# Shaping a minibinder against a bovine Mth938 domain-containing protein

The target is an Mth938 domain-containing protein from cattle. Its binding site consists mostly of loops, with some strand and helix residues.

Target sequence: MSSPEIASLSWGQMKVQGSTKIYKDCKVWPGGSRDWDWRETGTEHSPGVQPADVEEVVEKGVQILVIGRGMSEALKVPPSTVEYLKKKGIDVRVLQTEQAVKEYNALATQGIRVGGVFHSTC

Starting 65-residue minibinder: SRAIEELLRDPAVNPEMRRAVAEMRRRGVLGREGFSREGIERFFAAYPSPNAPLLRDIVLEDLFQ

Co-folded model of the target and the binder:
Amino acid sequence: MSSPEIASLSWGQMKVQGSTKIYKDCKVWPGGSRDWDWRETGTEHSPGVQPADVEEVVEKGVQILVIGRGMSEALKVPPSTVEYLKKKGIDVRVLQTEQAVKEYNALATQGIRVGGVFHSTC
Amino acid sequence: SRAIEELLRDPAVNPEMRRAVAEMRRRGVLGREGFSREGIERFFAAYPSPNAPLLRDIVLEDLFQ
Repeated sequence: MSSPEIASLSWGQMKVQGSTKIYKDCKVWPGGSRDWDWRETGTEHSPGVQPADVEEVVEKGVQILVIGRGMSEALKVPPSTVEYLKKKGIDVRVLQTEQAVKEYNALATQGIRVGGVFHSTC
Repeated sequence: SRAIEELLRDPAVNPEMRRAVAEMRRRGVLGREGFSREGIERFFAAYPSPNAPLLRDIVLEDLFQ
């Protein structure tokens, strides 16, 4: 299963190849995507992205996980989440979401098993 | 939320949000270095658009809800 490309990004809207949904926050992995619902994990902008937020993508089997921390970079990514990913042997890229989408798509086009979690508002 | 949903359905508002957010980042009002409710409120109080209250409410709801 290949990593789907992110087809478009605007403020508060993302589209992913193979999905009919328009996401505000999304998880993406080789073969799929779904809403990233912060209510499932209790995530807030601070202290930010938790290991629980990325666990599903990790379990799909990815080499690289891209985190889009918001169009304004207001979403924090605490060291505990970075350490969780490092312990799983996953290369993590934490970027402003426009840059994150570009990085993710470049990796996906190269055939790398890349996953991600993306926040398309602040 | 309803405010974000309205933004998604109005193609004229989305580009304005992108421009406003970029300006807030440039001025240090909202970015990786931080943000505050007061700073964001002050920015939009001076923002020369009839959409300023809508854009303000969307940003505050996103950050503080």

Initially, the binder's second helix lies against target Trp11, a binder loop covers target Ser72 through Ala74, and the fourth helix reaches target His45, Thr121 and Cys122. Every structure and effect on binding here is computed, not measured. Each variant is built on, and compared with, the best design so far, called the working design.

## p.Asn14Thr/p.Arg32Pro/p.Phe35Tyr

After these swaps, the binder is predicted to hold the target far more loosely than the starting design does. Originally, binder Asn14 hydrogen-bonds to the backbone of target Trp11, while loop residues Arg32 and Phe35 meet target Glu73 and Ala74. The variant cannot be placed reliably, so no single swap can be blamed. The starting design stays.

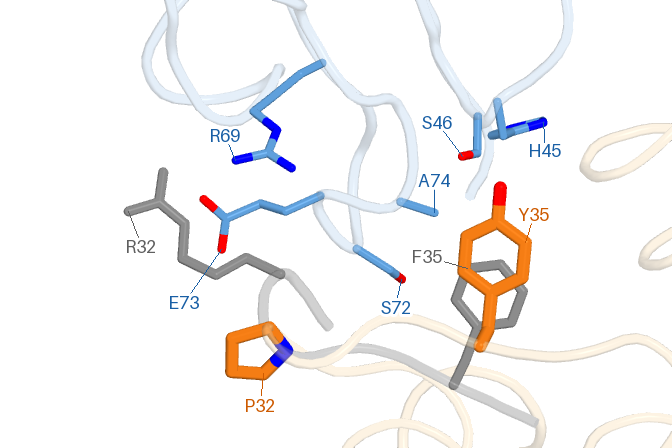
The p.Phe35Tyr and p.Arg32Pro swaps near target Arg69, Glu73 and Ala74, with old side chains gray, new ones orange and target residues blue. Dashes in these pictures mark polar contacts in a single prediction; the discussion ignores those that don't recur across predictions.

## p.Met17Tyr/p.Val21Thr

This variant shows much poorer predicted binding and is dropped. Binder Met17 and Val21, a turn apart on helix 2, both rest against target Trp11. Their replacements yield no trustworthy pose, but added bulk and hydroxyl groups may suit that largely nonpolar ring poorly.

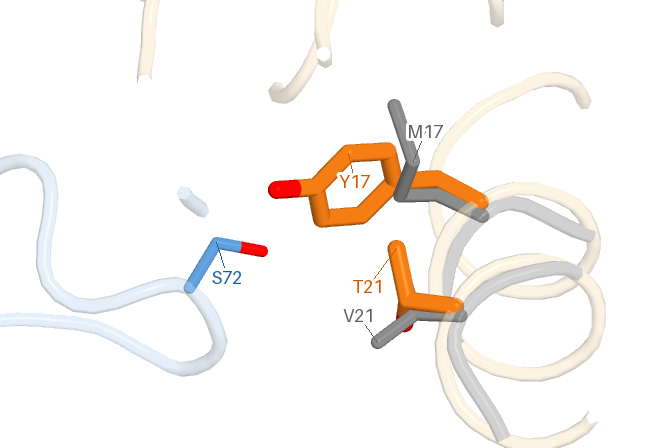
The p.Met17Tyr/p.Val21Thr swaps with target Ser72, the old binder overlaid on the new pose.

## p.Arg18Leu/p.Asp62Leu

The binder bearing these leucines is expected to stick far worse than the working design, which stays. Binder Arg18, on helix 2, forms a salt bridge with target Glu98, and Asp62, on helix 4, hydrogen-bonds to target Thr121 and the Cys122 backbone. Leucine can do neither job, though the new pose is too uncertain to interpret.

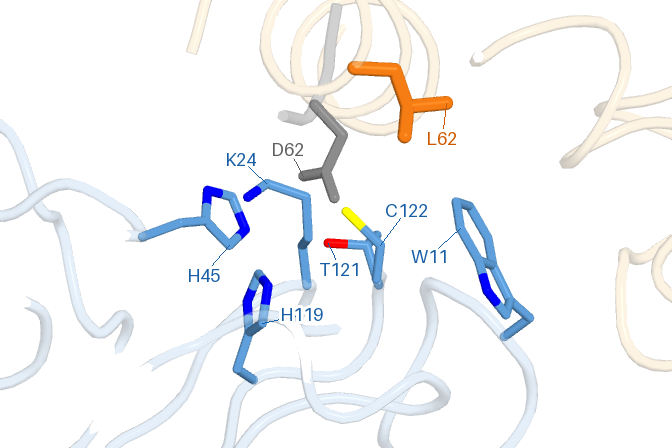
The p.Asp62Leu swap near target His45, Thr121 and Cys122.

## p.Arg18Met/p.Arg32Pro/p.Ile58Val

With these swaps built in, the target is predicted to find the binder a tighter partner. Binder Met18 gives up the salt bridge but lies against target Trp11, Met71 and Glu98. Pro32 also loses a salt bridge while still touching target Glu73, and it removes a positive charge near target Arg69. Val58, on helix 4, only grazes target Trp11, where isoleucine made fuller contact.

Better nonpolar packing and less repulsion may explain the gain, although no swap is isolated. All three enter the working design.

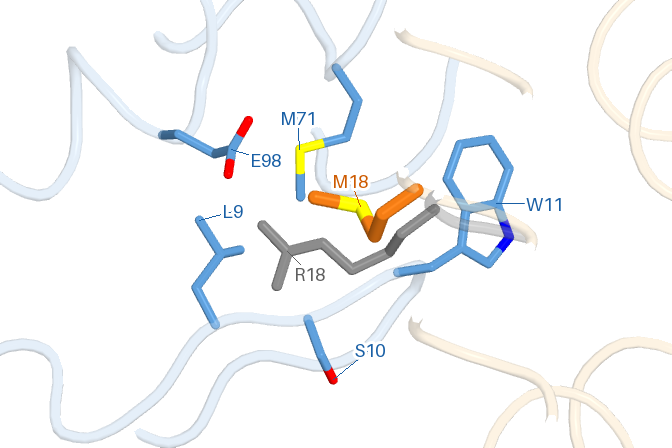
The p.Arg18Met swap beside target Trp11, Met71 and Glu98.

## p.Leu63Glu

With p.Leu63Glu, the binder ends up binding far worse in the model. Like leucine, the glutamate on helix 4 lies against target His45 and Cys122, and it even adds a hydrogen bond to His45. However, binder Phe35 and Val59 lose their contacts with target Ala74 and Cys122. Partly burying a charge probably costs more than the new bond repays, and leucine stays.

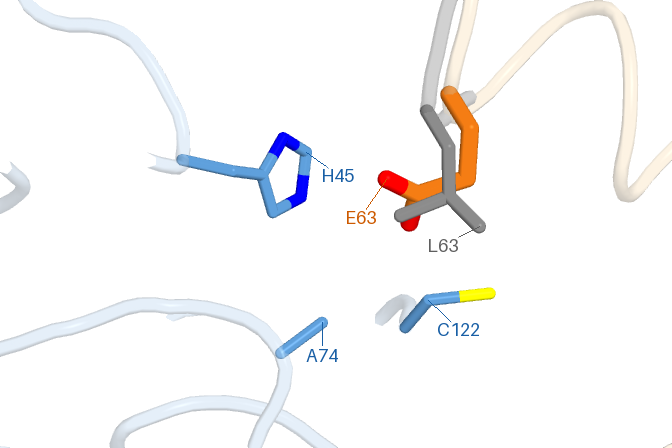
The p.Leu63Glu swap beside target His45, Ala74 and Cys122.

## p.Gly31Thr/p.Phe35Tyr

After these loop swaps, the binder is predicted to hold on slightly more tightly than the working design does. Binder Tyr35 rests on target Ala74 as phenylalanine did, and Thr31, like glycine, merely brushes target Ser72. The contacts do not explain the small gain. Both swaps carry forward.

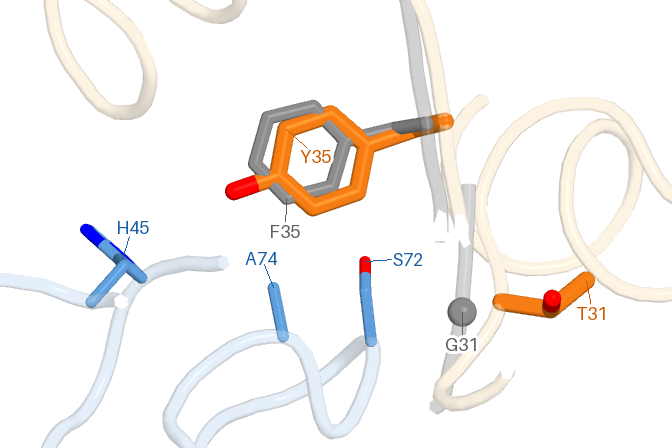
The p.Gly31Thr/p.Phe35Tyr swaps near target His45, Ser72 and Ala74.

## p.Leu7Met

The p.Leu7Met variant shows better computed binding and becomes the working design. On binder helix 1, leucine scarcely reaches target Trp11, whereas methionine settles against it. The longer, flexible side chain seems to close a gap, outweighing a lost contact between binder Val21 and target Met71.

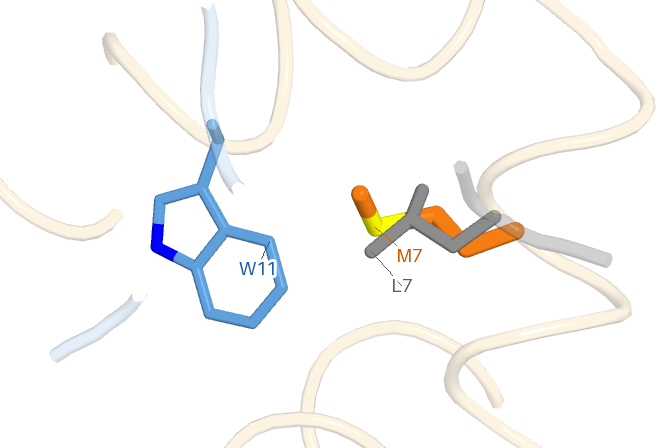
The p.Leu7Met swap beside target Trp11.

## p.Leu30Lys

The binder bearing p.Leu30Lys is expected to stick about as well as the working design. This loop position trades contact with target Ser72 for Glu73 and brings a positive charge near target Arg69. Binder Arg25 loses its salt bridge to Glu73 but gains a hydrogen bond to the target's Met71 backbone. These changes may cancel, and leucine stays.

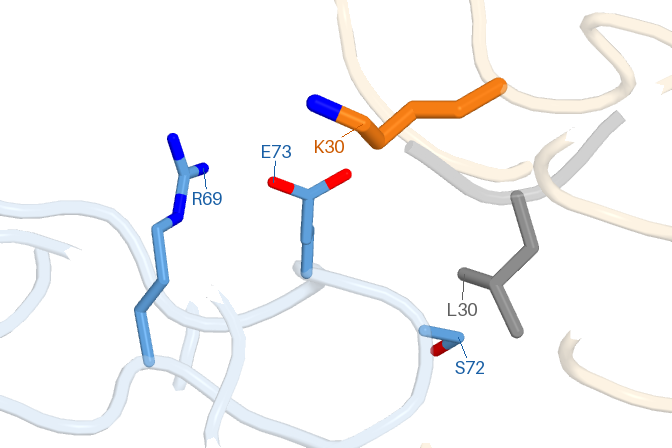
The p.Leu30Lys swap near target Arg69, Ser72 and Glu73, the old binder overlaid on the new pose.

## p.Leu8Asn/p.Val21Trp

If this pair is introduced, the target is predicted to find the binder a slightly looser partner. On helix 1, binder Asn8 hydrogen-bonds to target Gln13, which leucine simply leaned against. Binder Trp21 reaches target Trp11 and Met71 more fully than valine, but binder Asn14 and Asp62 stop packing against Trp11. The large ring may crowd its neighbors. Neither swap is kept.

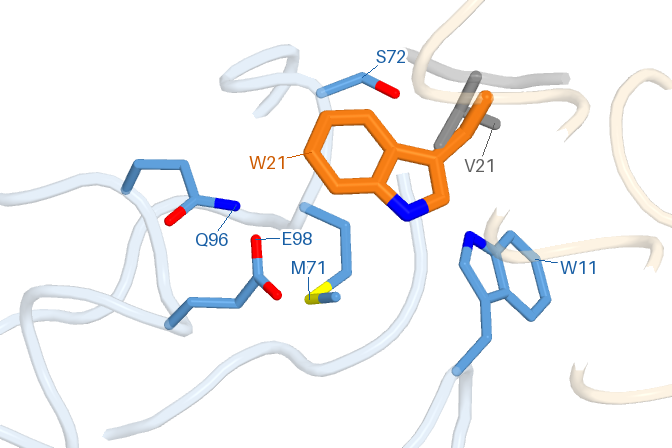
The p.Val21Trp swap near target Trp11, Met71 and Ser72.

## p.Ile4Met/p.Asn14Thr/p.Pro15Ala

As for this trio, modelled binding ends up about where it was. On helix 1, binder Met4 meets target Trp11, Lys24 and Thr121, where isoleucine only skimmed Trp11. Thr14 loses asparagine's hydrogen bond to the target backbone, and position 15 makes no lasting contact either way. A gain may be offsetting a loss, and the working design stands.

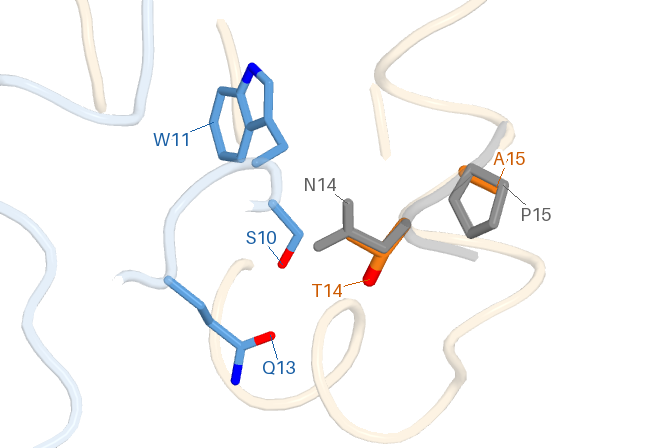
The p.Asn14Thr and p.Pro15Ala swaps near target Ser10, Trp11 and Gln13.

## p.Ile4Leu

After p.Ile4Leu, the binder's predicted hold is slightly tighter. Binder Leu4 lies against target Lys24, and binder Asp62 gains a salt bridge to the same lysine. Moving the side chain's branch point may help position Lys24 for that pairing. The swap joins the working design.

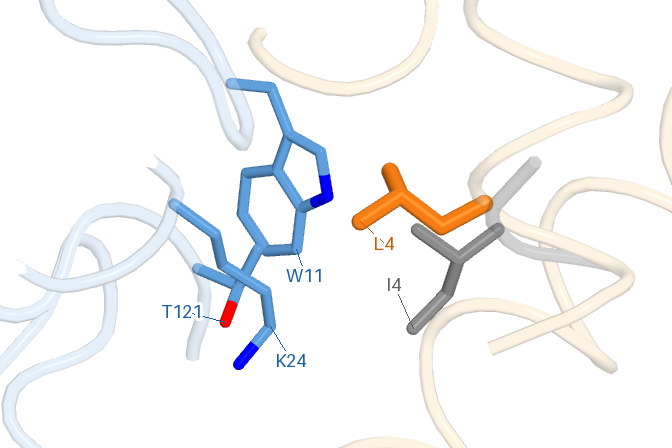
The p.Ile4Leu swap near target Trp11, Lys24 and Thr121.

## p.Asn14Thr/p.Met17Leu/p.Pro32Ala

This variant shows essentially unchanged predicted binding and is not kept. Binder Leu17 and Ala32 preserve their predecessors' contacts with target Trp11 and Glu73, while Thr14 again forfeits the backbone hydrogen bond. That bond appears dispensable here. Each swap in the very first variant has now been tolerated elsewhere, suggesting that its large loss depends on the combination or the surrounding sequence.

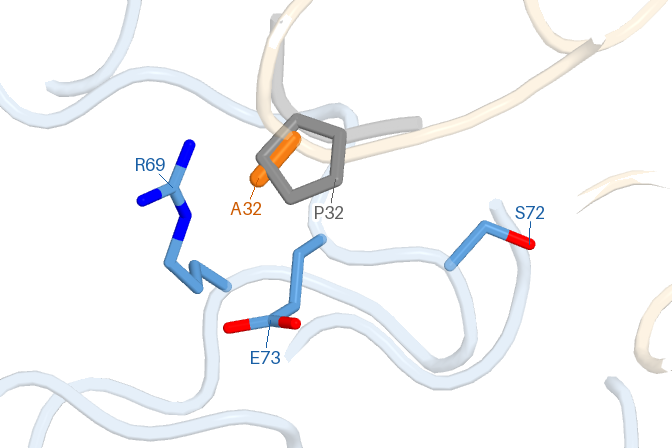
The p.Pro32Ala swap near target Arg69, Ser72 and Glu73.

## p.Met17Phe

The binder bearing p.Met17Phe is predicted to stick worse than the working design. Phenylalanine still meets target Trp11, but binder Met7 and Asn14 lose their contacts with it. A rigid ring probably fits this crowded spot poorly, consistent with the earlier results for variants containing Tyr17 and Leu17. Methionine stays.

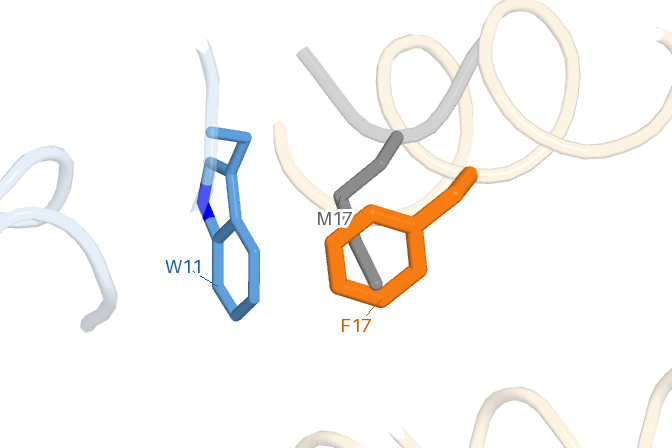
The p.Met17Phe swap beside target Trp11.

## p.Leu30Ile

With p.Leu30Ile in place, the target is expected to find the binder much the same partner. Both side chains rest on target Ser72. Together with the lysine result, this suggests a tolerant loop position. The working design keeps leucine.

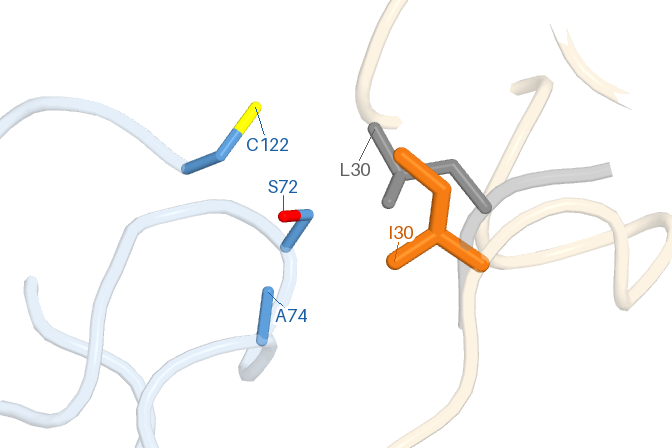
The p.Leu30Ile swap near target Ser72, Ala74 and Cys122.

## p.Asp62Val

As for p.Asp62Val, the binder ends up with far worse computed binding. Valine cannot reproduce aspartate's salt bridge to target Lys24 or its hydrogen bonds to Thr121 and the Cys122 backbone. The pose shifts, leaving valine against target Trp11, Gly12 and Lys24. Aspartate likely anchors helix 4, which also fits the earlier loss with the Leu62 variant. The swap is dropped.

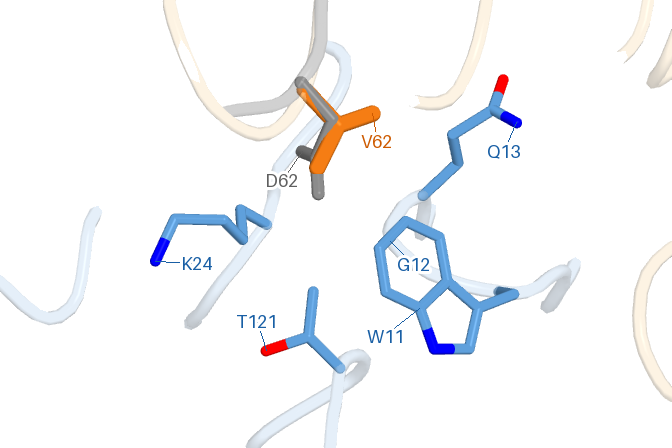
The p.Asp62Val swap near target Trp11, Gly12, Lys24 and Thr121, the old binder overlaid on the new pose.

## What this target wants from a binder

The best design carries p.Ile4Leu/p.Leu7Met/p.Arg18Met/p.Gly31Thr/p.Arg32Pro/p.Phe35Tyr/p.Ile58Val. It is predicted to bind far better than the start, with a confidently modelled interface.

Final sequence: SRALEEMLRDPAVNPEMMRAVAEMRRRGVLTPEGYSREGIERFFAAYPSPNAPLLRDVVLEDLFQ

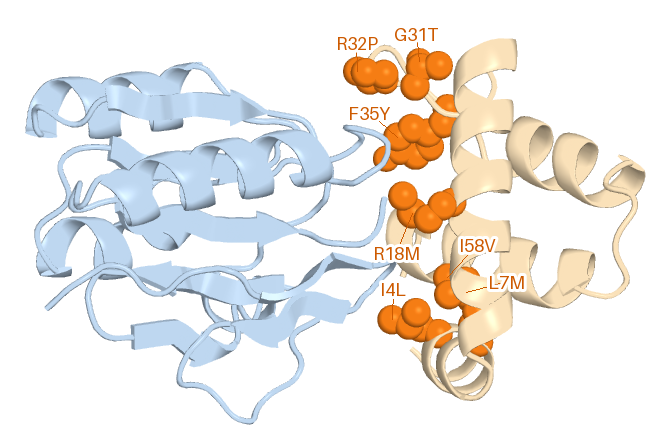
The final complex, with the target pale blue, the binder pale orange and side chains that differ from the start as orange spheres.

The predictions favor surrounding target Trp11 with nonpolar, nonaromatic side chains: binder Met7, Met17, Met18, Val21 and Val58. On helix 4, they favor Asp62 for its polar bonds to target Lys24, Thr121 and Cys122, and nonpolar Leu63 against target His45 and Cys122. Binder Leu4 adds a little beside target Lys24.

The binder loop appears more forgiving, accepting several residues at position 30 and a small, uncharged one at 32 beside target Glu73. The predictions argue against an aromatic ring at binder position 17 and, most strongly, against a nonpolar residue at 62 or a negative charge at 63.